Side-chain substitutions in a minibinder against a bacterial 2,3-dehydroadipyl-CoA hydratase

The site on this bacterial 2,3-dehydroadipyl-CoA hydratase posed a problem of mixed chemistry. A binder had to accommodate the backbone hydrogen-bonding groups of a β-strand, aromatic and aliphatic side chains on a neighbouring helix, and surrounding charges of both signs. Structures and outcomes alike were computed, each effect being judged by a model's scoring of the interface, with nothing measured in a laboratory.

Target sequence: MLDYSDINCYDIHFMRQFNDAIDSANDDTEIKVVLLKSASARCFCVGADVKAFLANDTSANKEMIDAARSALAKIEASSKIFIAVIGGHTLGGGLEMVMACDLRFAAEGKYVFGLPEVKLGLMPGNGGSVRLPRLIGASRALRLLVTGDNIGPEEAYRIGLVNELCSCEMIDEEAESYARTLAQGASLAIAAIKRSVFDGRHLSLQDALALEDSLVEPLYNSEDAAEGFLAFKEKREPRYRGR

Starting 64-residue binder: MKKKRTIIIQLLQDEDGNPVESGINVVVDEDDKNELKEEIKKIKDKYKDKKKYRLTIYLVEQIK

Modelled complex:
């Protein structure tokens, strides 16, 4: 089994604070993008502490799981873009958390991604068996889930688990630069695109196209659409205001 | 001047995974300052002598 020394874990206290941080971003109309990082050199997140999980009563574990589920749902429903910036081991509930983000930037390095719950006779409890196949396809996801096998950042990039692979020296700068570009973009359109992509992915083609129509129609008369057209005509950078 | 608001979530756990101490800080950086790095350093320095404990620091960086 994995050696958990020097690895990041989460518990109910973290999940409550994380939920509050997500709420603060969602409640602030000026916030456009959220970066989720760890300041640990070796670990991003390895999920709930297994020892503490087995020692807790059922009620305490349910509270932690529910808080984690709430946080992940808020990320997916948000009008903001959430980007996980990954520089270390990302396992179990930690991988579930970053899969709920909209994008994943990963540093090159000697660390792993995985969902090892099967090795304890368990399965992922916060969307690991739901989100992973939606990201990398059912067959690849099933193989990783039923073995608990780990993959490195290069393989994660190759199969589409992460969107960008960056040097460890540059990843913070690259992720922040990308985030600032999105934040200066047409945020109403970006939010609508996120809704169409996420909410439409499981609809029939006809219903997904109807959803897209409903999302694009309000944009036609937005100030940003007028600015985008004018800036294109004037061959200058647009100055979007998110309205 | 564009500001970046970062919510720092820290948790100190003992060898058994029990939370011993937790904290939340908010840092607002201006483009030309490294206040976030200095606050992270302060947190790490505060707990540097707690070798049997696990310090976890997460950053929720909010971009305008």
């Amino acid at each position: 089994m994995l050696d958990y020394s020097d690895i990041n874990c989460y518990d109910i206290h973290f999940m409550r604070q994380f939920n509050d941080a997500i709420d603060s971003a969602n409640d602030d109309t000026e916030i456009k993008v959220v970066l989720l990082k760890s300041a640990s050199a070796r670990c991003f997140c390895v999920g709930a502490d297994v020892k503490a999980f087995l020692a807790n009563d059922t009620s305490a574990n349910k509270e932690m799981i529910d808080a984690a589920r709430s946080a992940l749902a808020k990320i997916e429903a948000s009008s903001k873009i959430f980007i996980a910036v990954i520089g270390g081991h990302t396992l179990g509930g930690g991988l579930e958390m970053v899969m709920a983000c909209d994008l994943r930037f990963a540093a090159e390095g000697k660390y792993v991604f995985g969902l090892p719950e099967v090795k304890l006779g368990l399965m992922p409890g916060n969307g690991g068996s739901v989100r992973l196949p939606r990201l990398i396809g059912a067959s690849r996801a099933l193989r990783l889930l039923v073995t608990g096998d780990n993959i490195g950042p290069e393989e994660a990039y190759r199969i589409g688990l992460v969107n960008e692979l960056c040097s460890c020296e540059m990843i913070d700068e690259e992720a922040e630069s990308y985030a600032r570009t999105l934040a200066q973009g047409a945020s109403l359109a970006i939010a609508a695109i996120k809704r169409s992509v996420f909410d439409g992915r499981h609809l029939s083609l006809q219903d997904a196209l109807a959803l897209e129509d409903s999302l694009v129609e309000p944009l036609y008369n937005s100030e940003d659409a007028a600015e985008g057209f004018l800036a294109f005509k004037e061959k200058r950078e647009p100055r979007y205001r998110g309205r | 001047m564009k500001k970046k608001r970062t919510i720092i979530i820290q948790l100190l756990q003992d060898e058994d995974g029990n939370p011993v101490e937790s904290g939340i800080n908010v840092v607002v950086d201006e483009d030309d300052k490294n206040e976030l790095k200095e606050e992270i350093k302060k947190i790490k320095d505060k707990y540097k002598d707690k070798k049997k404990y696990r310090l976890t620091i997460y950053l929720v960086e909010q971009i305008k």

In the starting model, the binder's third strand paired with the target backbone between Lys32 and Ala39, while Ile7 and Ile9 of its first strand lay against the target helix bearing Phe14 and Phe18. Each mutant was made from, and compared with, the running best. All substitutions refer to the binder.

(1) At the C-terminus, p.Lys64Pro was predicted to boost binding and was carried forward. Lysine had formed a salt bridge with target Glu30 and rested against Glu30 and Ile31, whereas proline kept only the Ile31 contact. Elsewhere, binder Ile40 and Arg54 gained contacts with target Ala39 and Ile7, respectively. The rigid ring may have steadied the chain end enough to outweigh the lost ion pair.

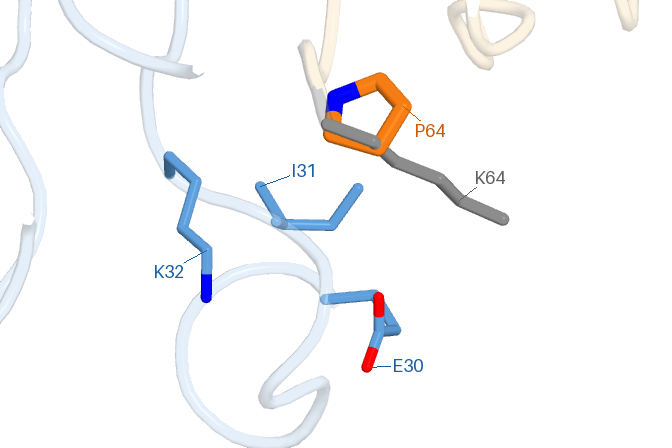
The p.Lys64Pro site, with the old side chain in gray, the new one in orange, and target Glu30, Ile31 and Lys32 in blue. Here and below, any dashes link polar atoms that lie close in one sampled model; the text goes by what most predictions agree on, which may be fewer bonds.

(2) With p.Arg54Lys in the third strand, predicted binding was unchanged, and arginine was retained. Arginine had lain against target Ile7 and paired with target Asp49, while lysine only grazed target Ser5 and Ile7. The salt bridge apparently contributed little.

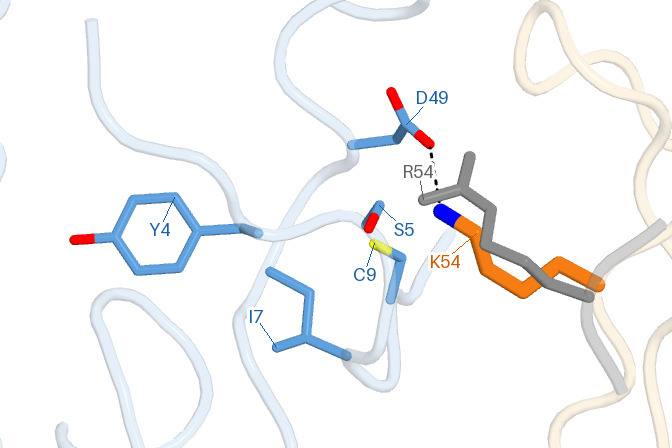
The p.Arg54Lys site with target Ser5, Ile7 and Asp49.

(3) The third-strand mutant p.Glu61Ala underperformed in silico and was discarded. Alanine preserved the backbone hydrogen bond with target Leu35 but lost glutamate's packing and salt bridge with target Lys37. A hydrogen bond from binder Lys44 to target Ala39 also disappeared. Engaging the target lysine was probably worth more than relief from the like charge of nearby target Glu176.

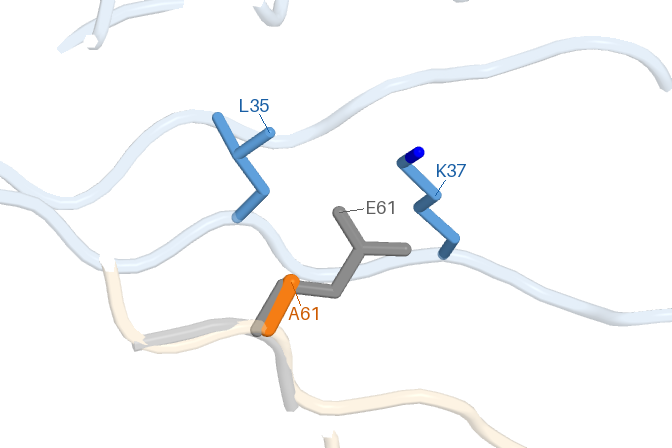
The p.Glu61Ala site with target Leu35 and Lys37.

(4) Predicted binding was weaker with p.Ile57Gln, in the same strand, so isoleucine stayed. Glutamine maintained backbone pairing with target Ala39 but lost the packing against it, along with hydrogen bonds to target Ser38 and Ser40. Binder Arg5, Ile40 and Gln62 also lost interactions. A branched nonpolar side chain, which generally favors strand geometry, may have seated this segment better.

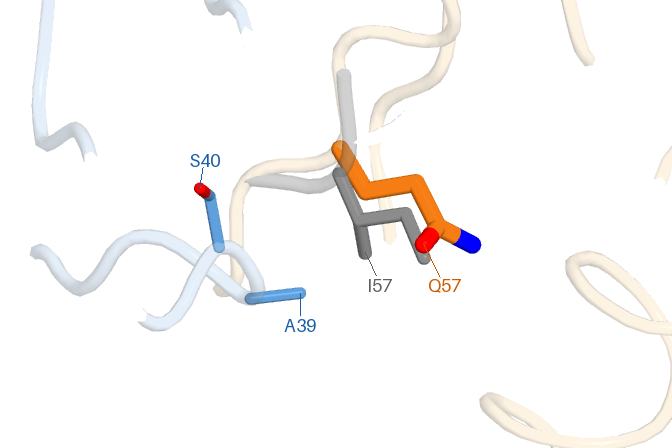
The p.Ile57Gln site with target Ala39 and Ser40.

(5) The first-strand pair p.Arg5Gln + p.Gln13Lys was equivalent by the score and was not adopted. Position 5 gave up its salt bridge with target Asp28, while position 13, previously in marginal contact, formed one with target Asp11. Several other contacts shifted. The two bridges may have offset each other, or neither may have mattered much.

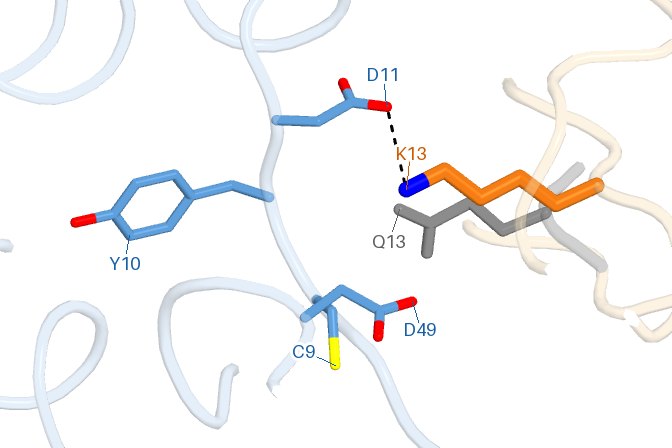
The p.Gln13Lys site with target Cys9, Tyr10, Asp11 and Asp49.

(6) The loop mutant p.Pro19His was superior by the score and became the running best. Histidine lay against target His13, as proline had, and binder Leu11 gained a contact with target Tyr10. Releasing proline's backbone constraint may have let the adjoining strand settle, although the contacts at position 19 did not themselves explain the gain.

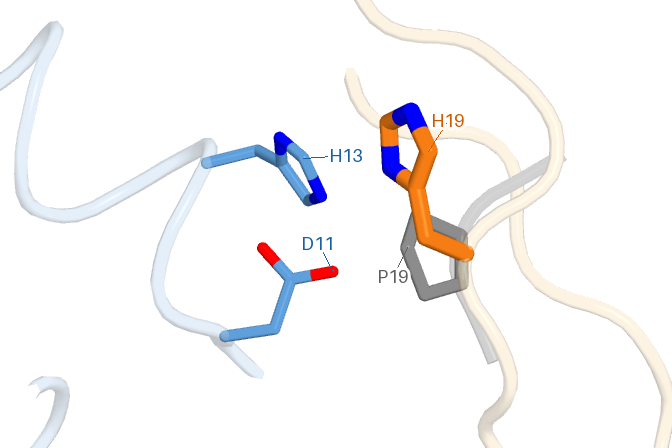
The p.Pro19His site with target Asp11 and His13.

(7) In the third strand, p.Tyr58Val left predicted binding about the same and was not kept. Valine still met target Phe14 but lacked tyrosine's contact with target Cys45 and its hydrogen bond to the target Cys9 backbone. Binder Gln13 and Arg54 formed new hydrogen bonds that may have compensated. The aromatic ring thus seemed dispensable.

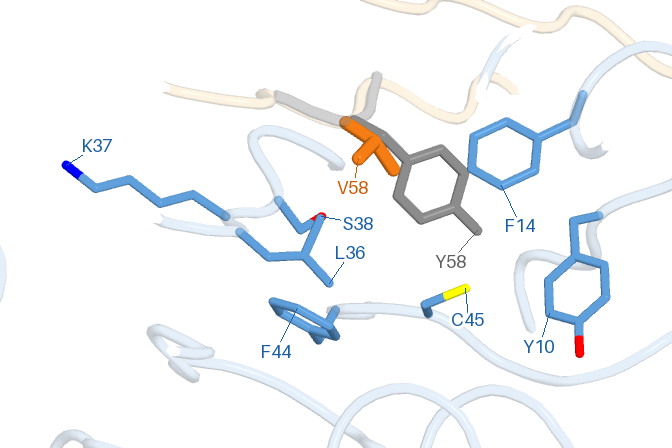
The p.Tyr58Val site with target Phe14, Leu36, Phe44 and Cys45.

(8) The third-strand combination p.Glu61Leu + p.Ile63Met was predicted to diminish binding greatly and was rejected. Beforehand, binder Glu61 had paired with target Lys37, and binder Ile63 had nestled against target Val33, Ala179 and Arg180. The mutant could not be placed reliably on the target, so its contacts were unknown. Losing the glutamate was a plausible cause, given mutant 3, but the effects of the two substitutions could not be separated.

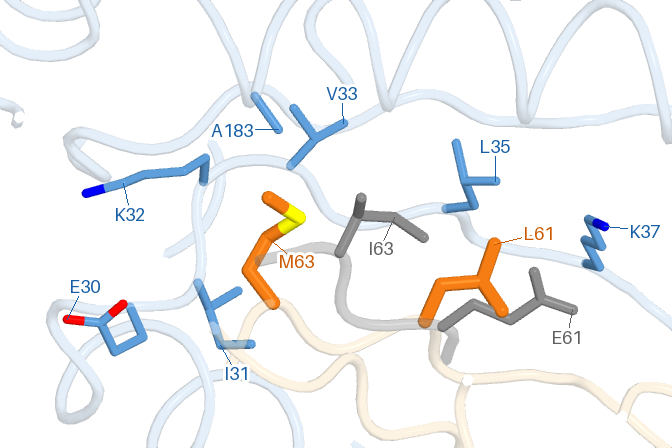
The p.Glu61Leu + p.Ile63Met mutant laid onto the earlier design's pose, with target Val33, Leu35, Lys37 and Ala183.

(9) The third-strand combination p.Tyr58Met + p.Gln62Leu outperformed the running best in silico and replaced it. Methionine kept the contact with target Phe14 and exchanged those with target Cys9 and Cys45 for Leu36 and Phe44. Leucine gave up glutamine's hydrogen bonds to target Ala21 and Ser24, stayed against target Ala25 and Ile31, and reached target Val34. Binder His19 and Thr56 gained hydrogen bonds to target Asp11 and Cys9, respectively, and binder Ile24 met target Gln17. Both new side chains plausibly suited their nonpolar surroundings, but neither could be credited alone.

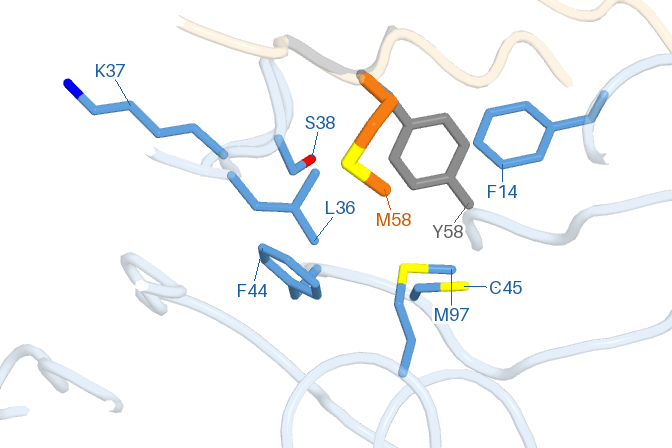
The p.Tyr58Met site with target Phe14, Leu36, Phe44 and Met97.

(10) Predicted binding was unchanged by p.Ile9Leu in the first strand, and isoleucine was retained. Both isomers covered target Phe14, Gln17 and Phe18, although binder Ile24 lost its contact with target Gln17. This patch appeared to accept either branching pattern.

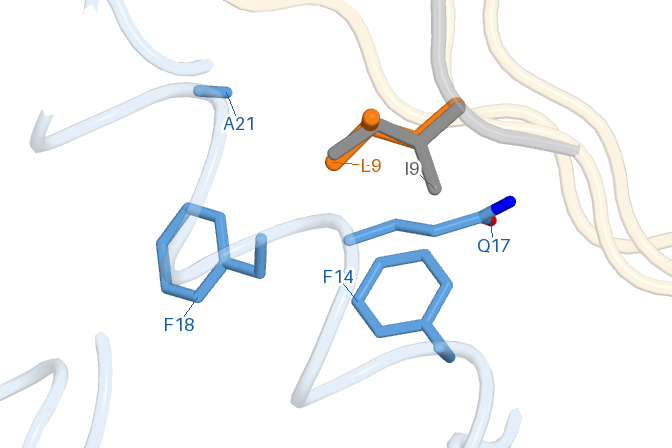
The p.Ile9Leu site with target Phe14, Gln17, Phe18 and Ala21.

(11) Repeated in the newer background, p.Arg54Lys was again level by the score and was set aside. This time lysine preserved the salt bridge with target Asp49, while losing arginine's packing against target Ile7 and Cys9. Similar outcomes with and without the bridge suggested that it was a minor contributor.

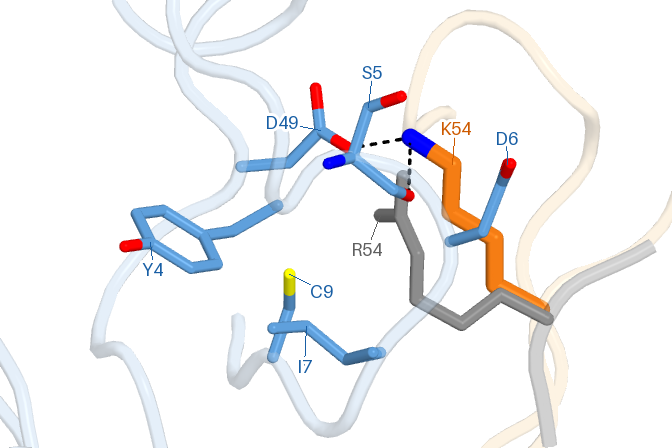
The p.Arg54Lys site with target Ile7, Cys9 and Asp49.

(12) Predicted binding was reduced by p.Ser22Asp + p.Leu59Tyr, in the second and third strands, and the pair was dropped. Aspartate, like serine, only brushed target His13 and Gln17. Tyrosine kept leucine's backbone pairing and packing with target Lys37 and extended over target Ser38 and Ala39. Despite some gains elsewhere, binder His19 lost its hydrogen bond to target Asp11, and binder Val60 lost contact with target Phe18 and Ala21. Those losses may have explained the decline, but this mutant alone could not assign it to either substitution.

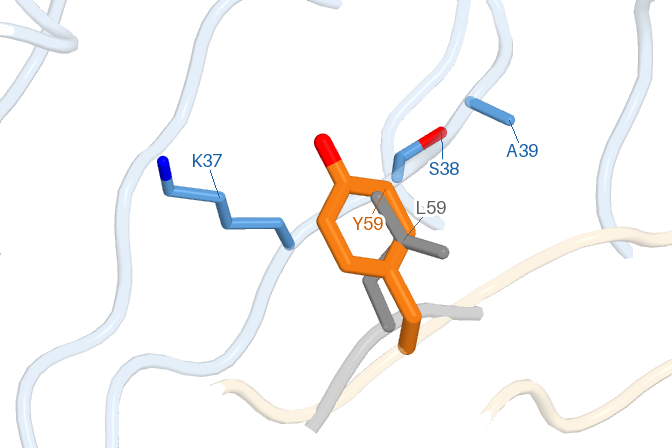
The p.Leu59Tyr site in the double mutant, with target Lys37, Ser38 and Ala39.

(13) The loop mutant p.Tyr53His matched the running best in silico and was not adopted. Neither ring made a lasting contact with the target. A backbone hydrogen bond between binder Asp16 and target Ala52 disappeared without evident cost.

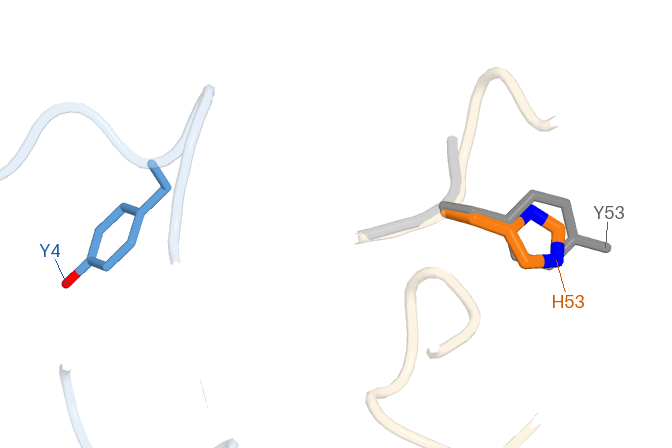
The p.Tyr53His site with target Tyr4.

(14) In the same loop, p.Lys52Asn had no clear effect on predicted binding, and lysine remained. Lysine had only skimmed target Tyr4, and asparagine found no stable partner, so there was probably little to lose.

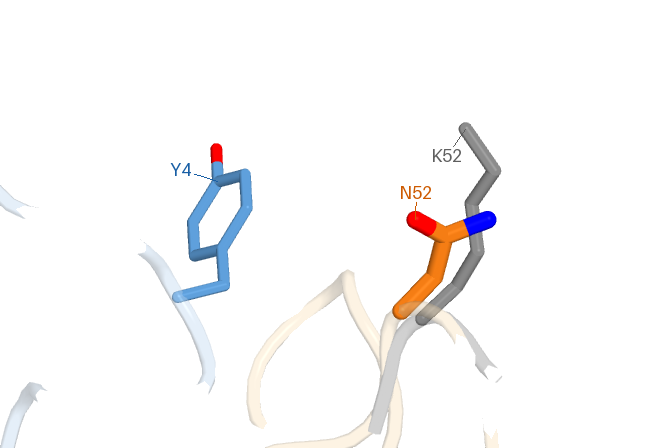
The p.Lys52Asn site with target Tyr4.

(15) On its own, p.Leu59Tyr left predicted binding unchanged and was not carried forward. Tyrosine again added target Ser38 and Ala39 to leucine's contact with target Lys37, while binder Met58 and Val60 changed some packing partners. The wider coverage brought no net benefit. By inference, the decline in mutant 12 arose from the binder's Asp22, alone or together with the tyrosine.

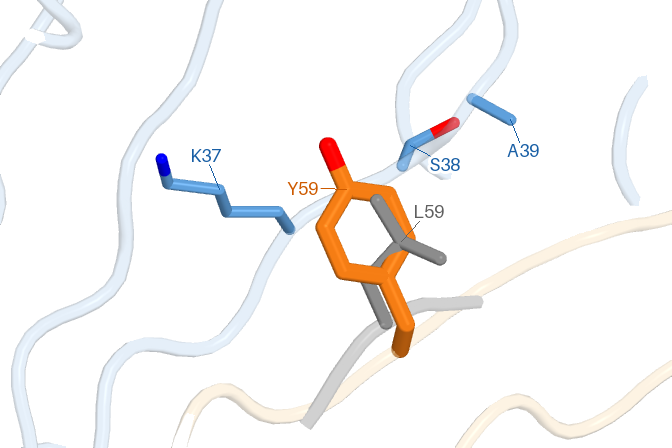
The p.Leu59Tyr site with target Lys37, Ser38 and Ala39.

(16) At the end of the third strand, p.Ile63Glu was comparable by the score, and isoleucine was kept. Glutamate preserved backbone pairing with target Lys32 and Val33 and packing against target Val33, Ala179 and Arg180, but no longer reached target Leu35. Binder Lys4 lost its salt bridge with target Glu176, and binder Val60 its contact with target Ala21. The preserved pairing, and perhaps the nearby target arginine, may have made an acidic group tolerable.

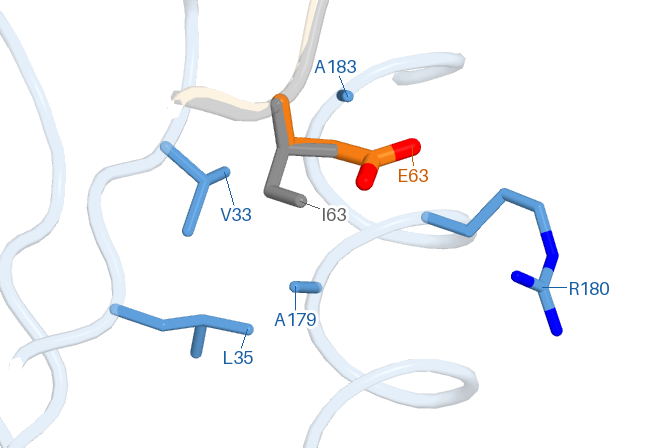
The p.Ile63Glu site with target Val33, Leu35, Ala179 and Arg180.

(17) Near the N-terminus, p.Lys2Arg was predicted neither to boost nor to diminish binding and was not retained. Lysine had made glancing contact with target Glu30 and Arg180, and arginine made no persistent contact, consistent with a peripheral position.

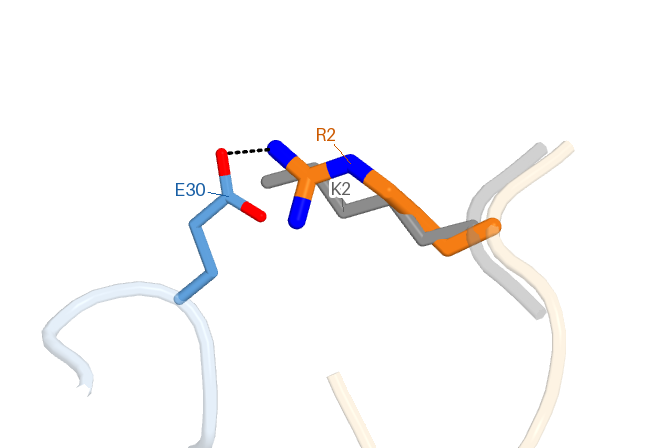
The p.Lys2Arg site with target Glu30.

(18) With p.Ser22Asn in the second strand, predicted binding was unchanged, and serine stayed. Asparagine formed a hydrogen bond with target Gln17, which serine had scarcely reached, while binder Asp16 lost its backbone bond to target Ala52. The new bond may merely have replaced one to water. Tolerance of this amide suggested that aspartate's charge mattered more than its size in mutant 12, although aspartate was never tested alone.

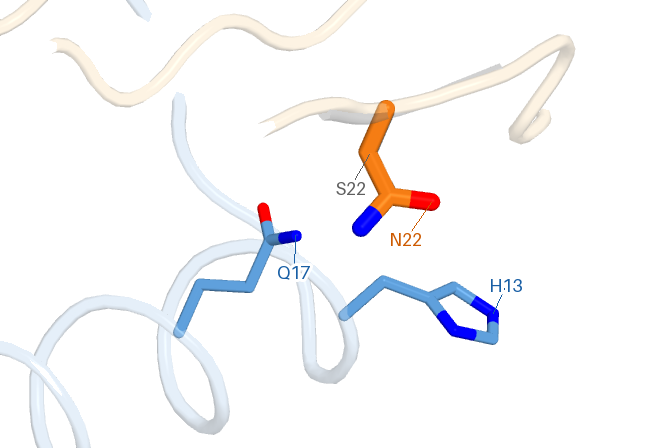
The p.Ser22Asn site with target His13 and Gln17.

The best design overall was mutant 9, which carried p.Pro19His + p.Tyr58Met + p.Gln62Leu + p.Lys64Pro. Its predicted binding was far stronger than that of the starting design, and its interface was modelled with confidence.

Final sequence: MKKKRTIIIQLLQDEDGNHVESGINVVVDEDDKNELKEEIKKIKDKYKDKKKYRLTIMLVELIP

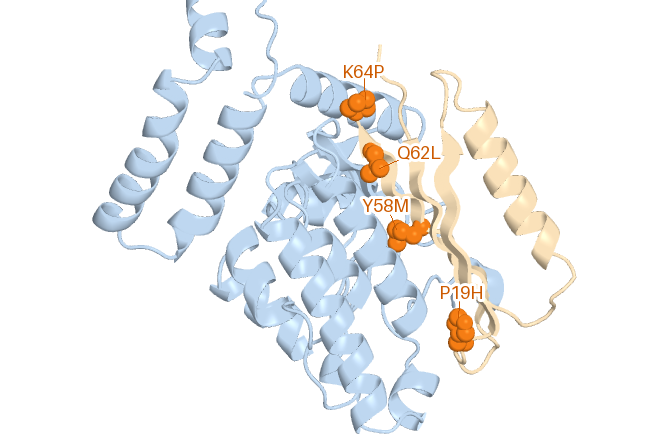
The whole final complex, with the target in pale blue, the binder in pale orange and the side chains that differ from the start as orange spheres.

The predictions favored a binder whose third strand paired with the target backbone through positions 57, 59, 61 and 63. Within that row, they preferred isoleucine at 57 against target Ala39 and glutamate at 61 against target Lys37, whereas 59 also accepted tyrosine and 63 glutamate. The intervening positions fared best with nonpolar side chains: methionine at 58 among target Phe14, Leu36 and Phe44, introduced together with leucine at 62 against target Ala25, Ile31 and Val34. Binder Val60, which was never varied, and an aliphatic residue at position 9 covered the target helix around Phe18. Histidine at binder position 19 and proline at 64 each improved predicted binding.

The predictions argued against glutamine at binder position 57, removal of the glutamate at 61 (especially as p.Glu61Leu + p.Ile63Met) and, less certainly, aspartate at 22. Exchanges at peripheral binder positions 2, 52, 53 and 54 offered no predicted advantage, nor did trading a salt bridge at position 5 for one at 13.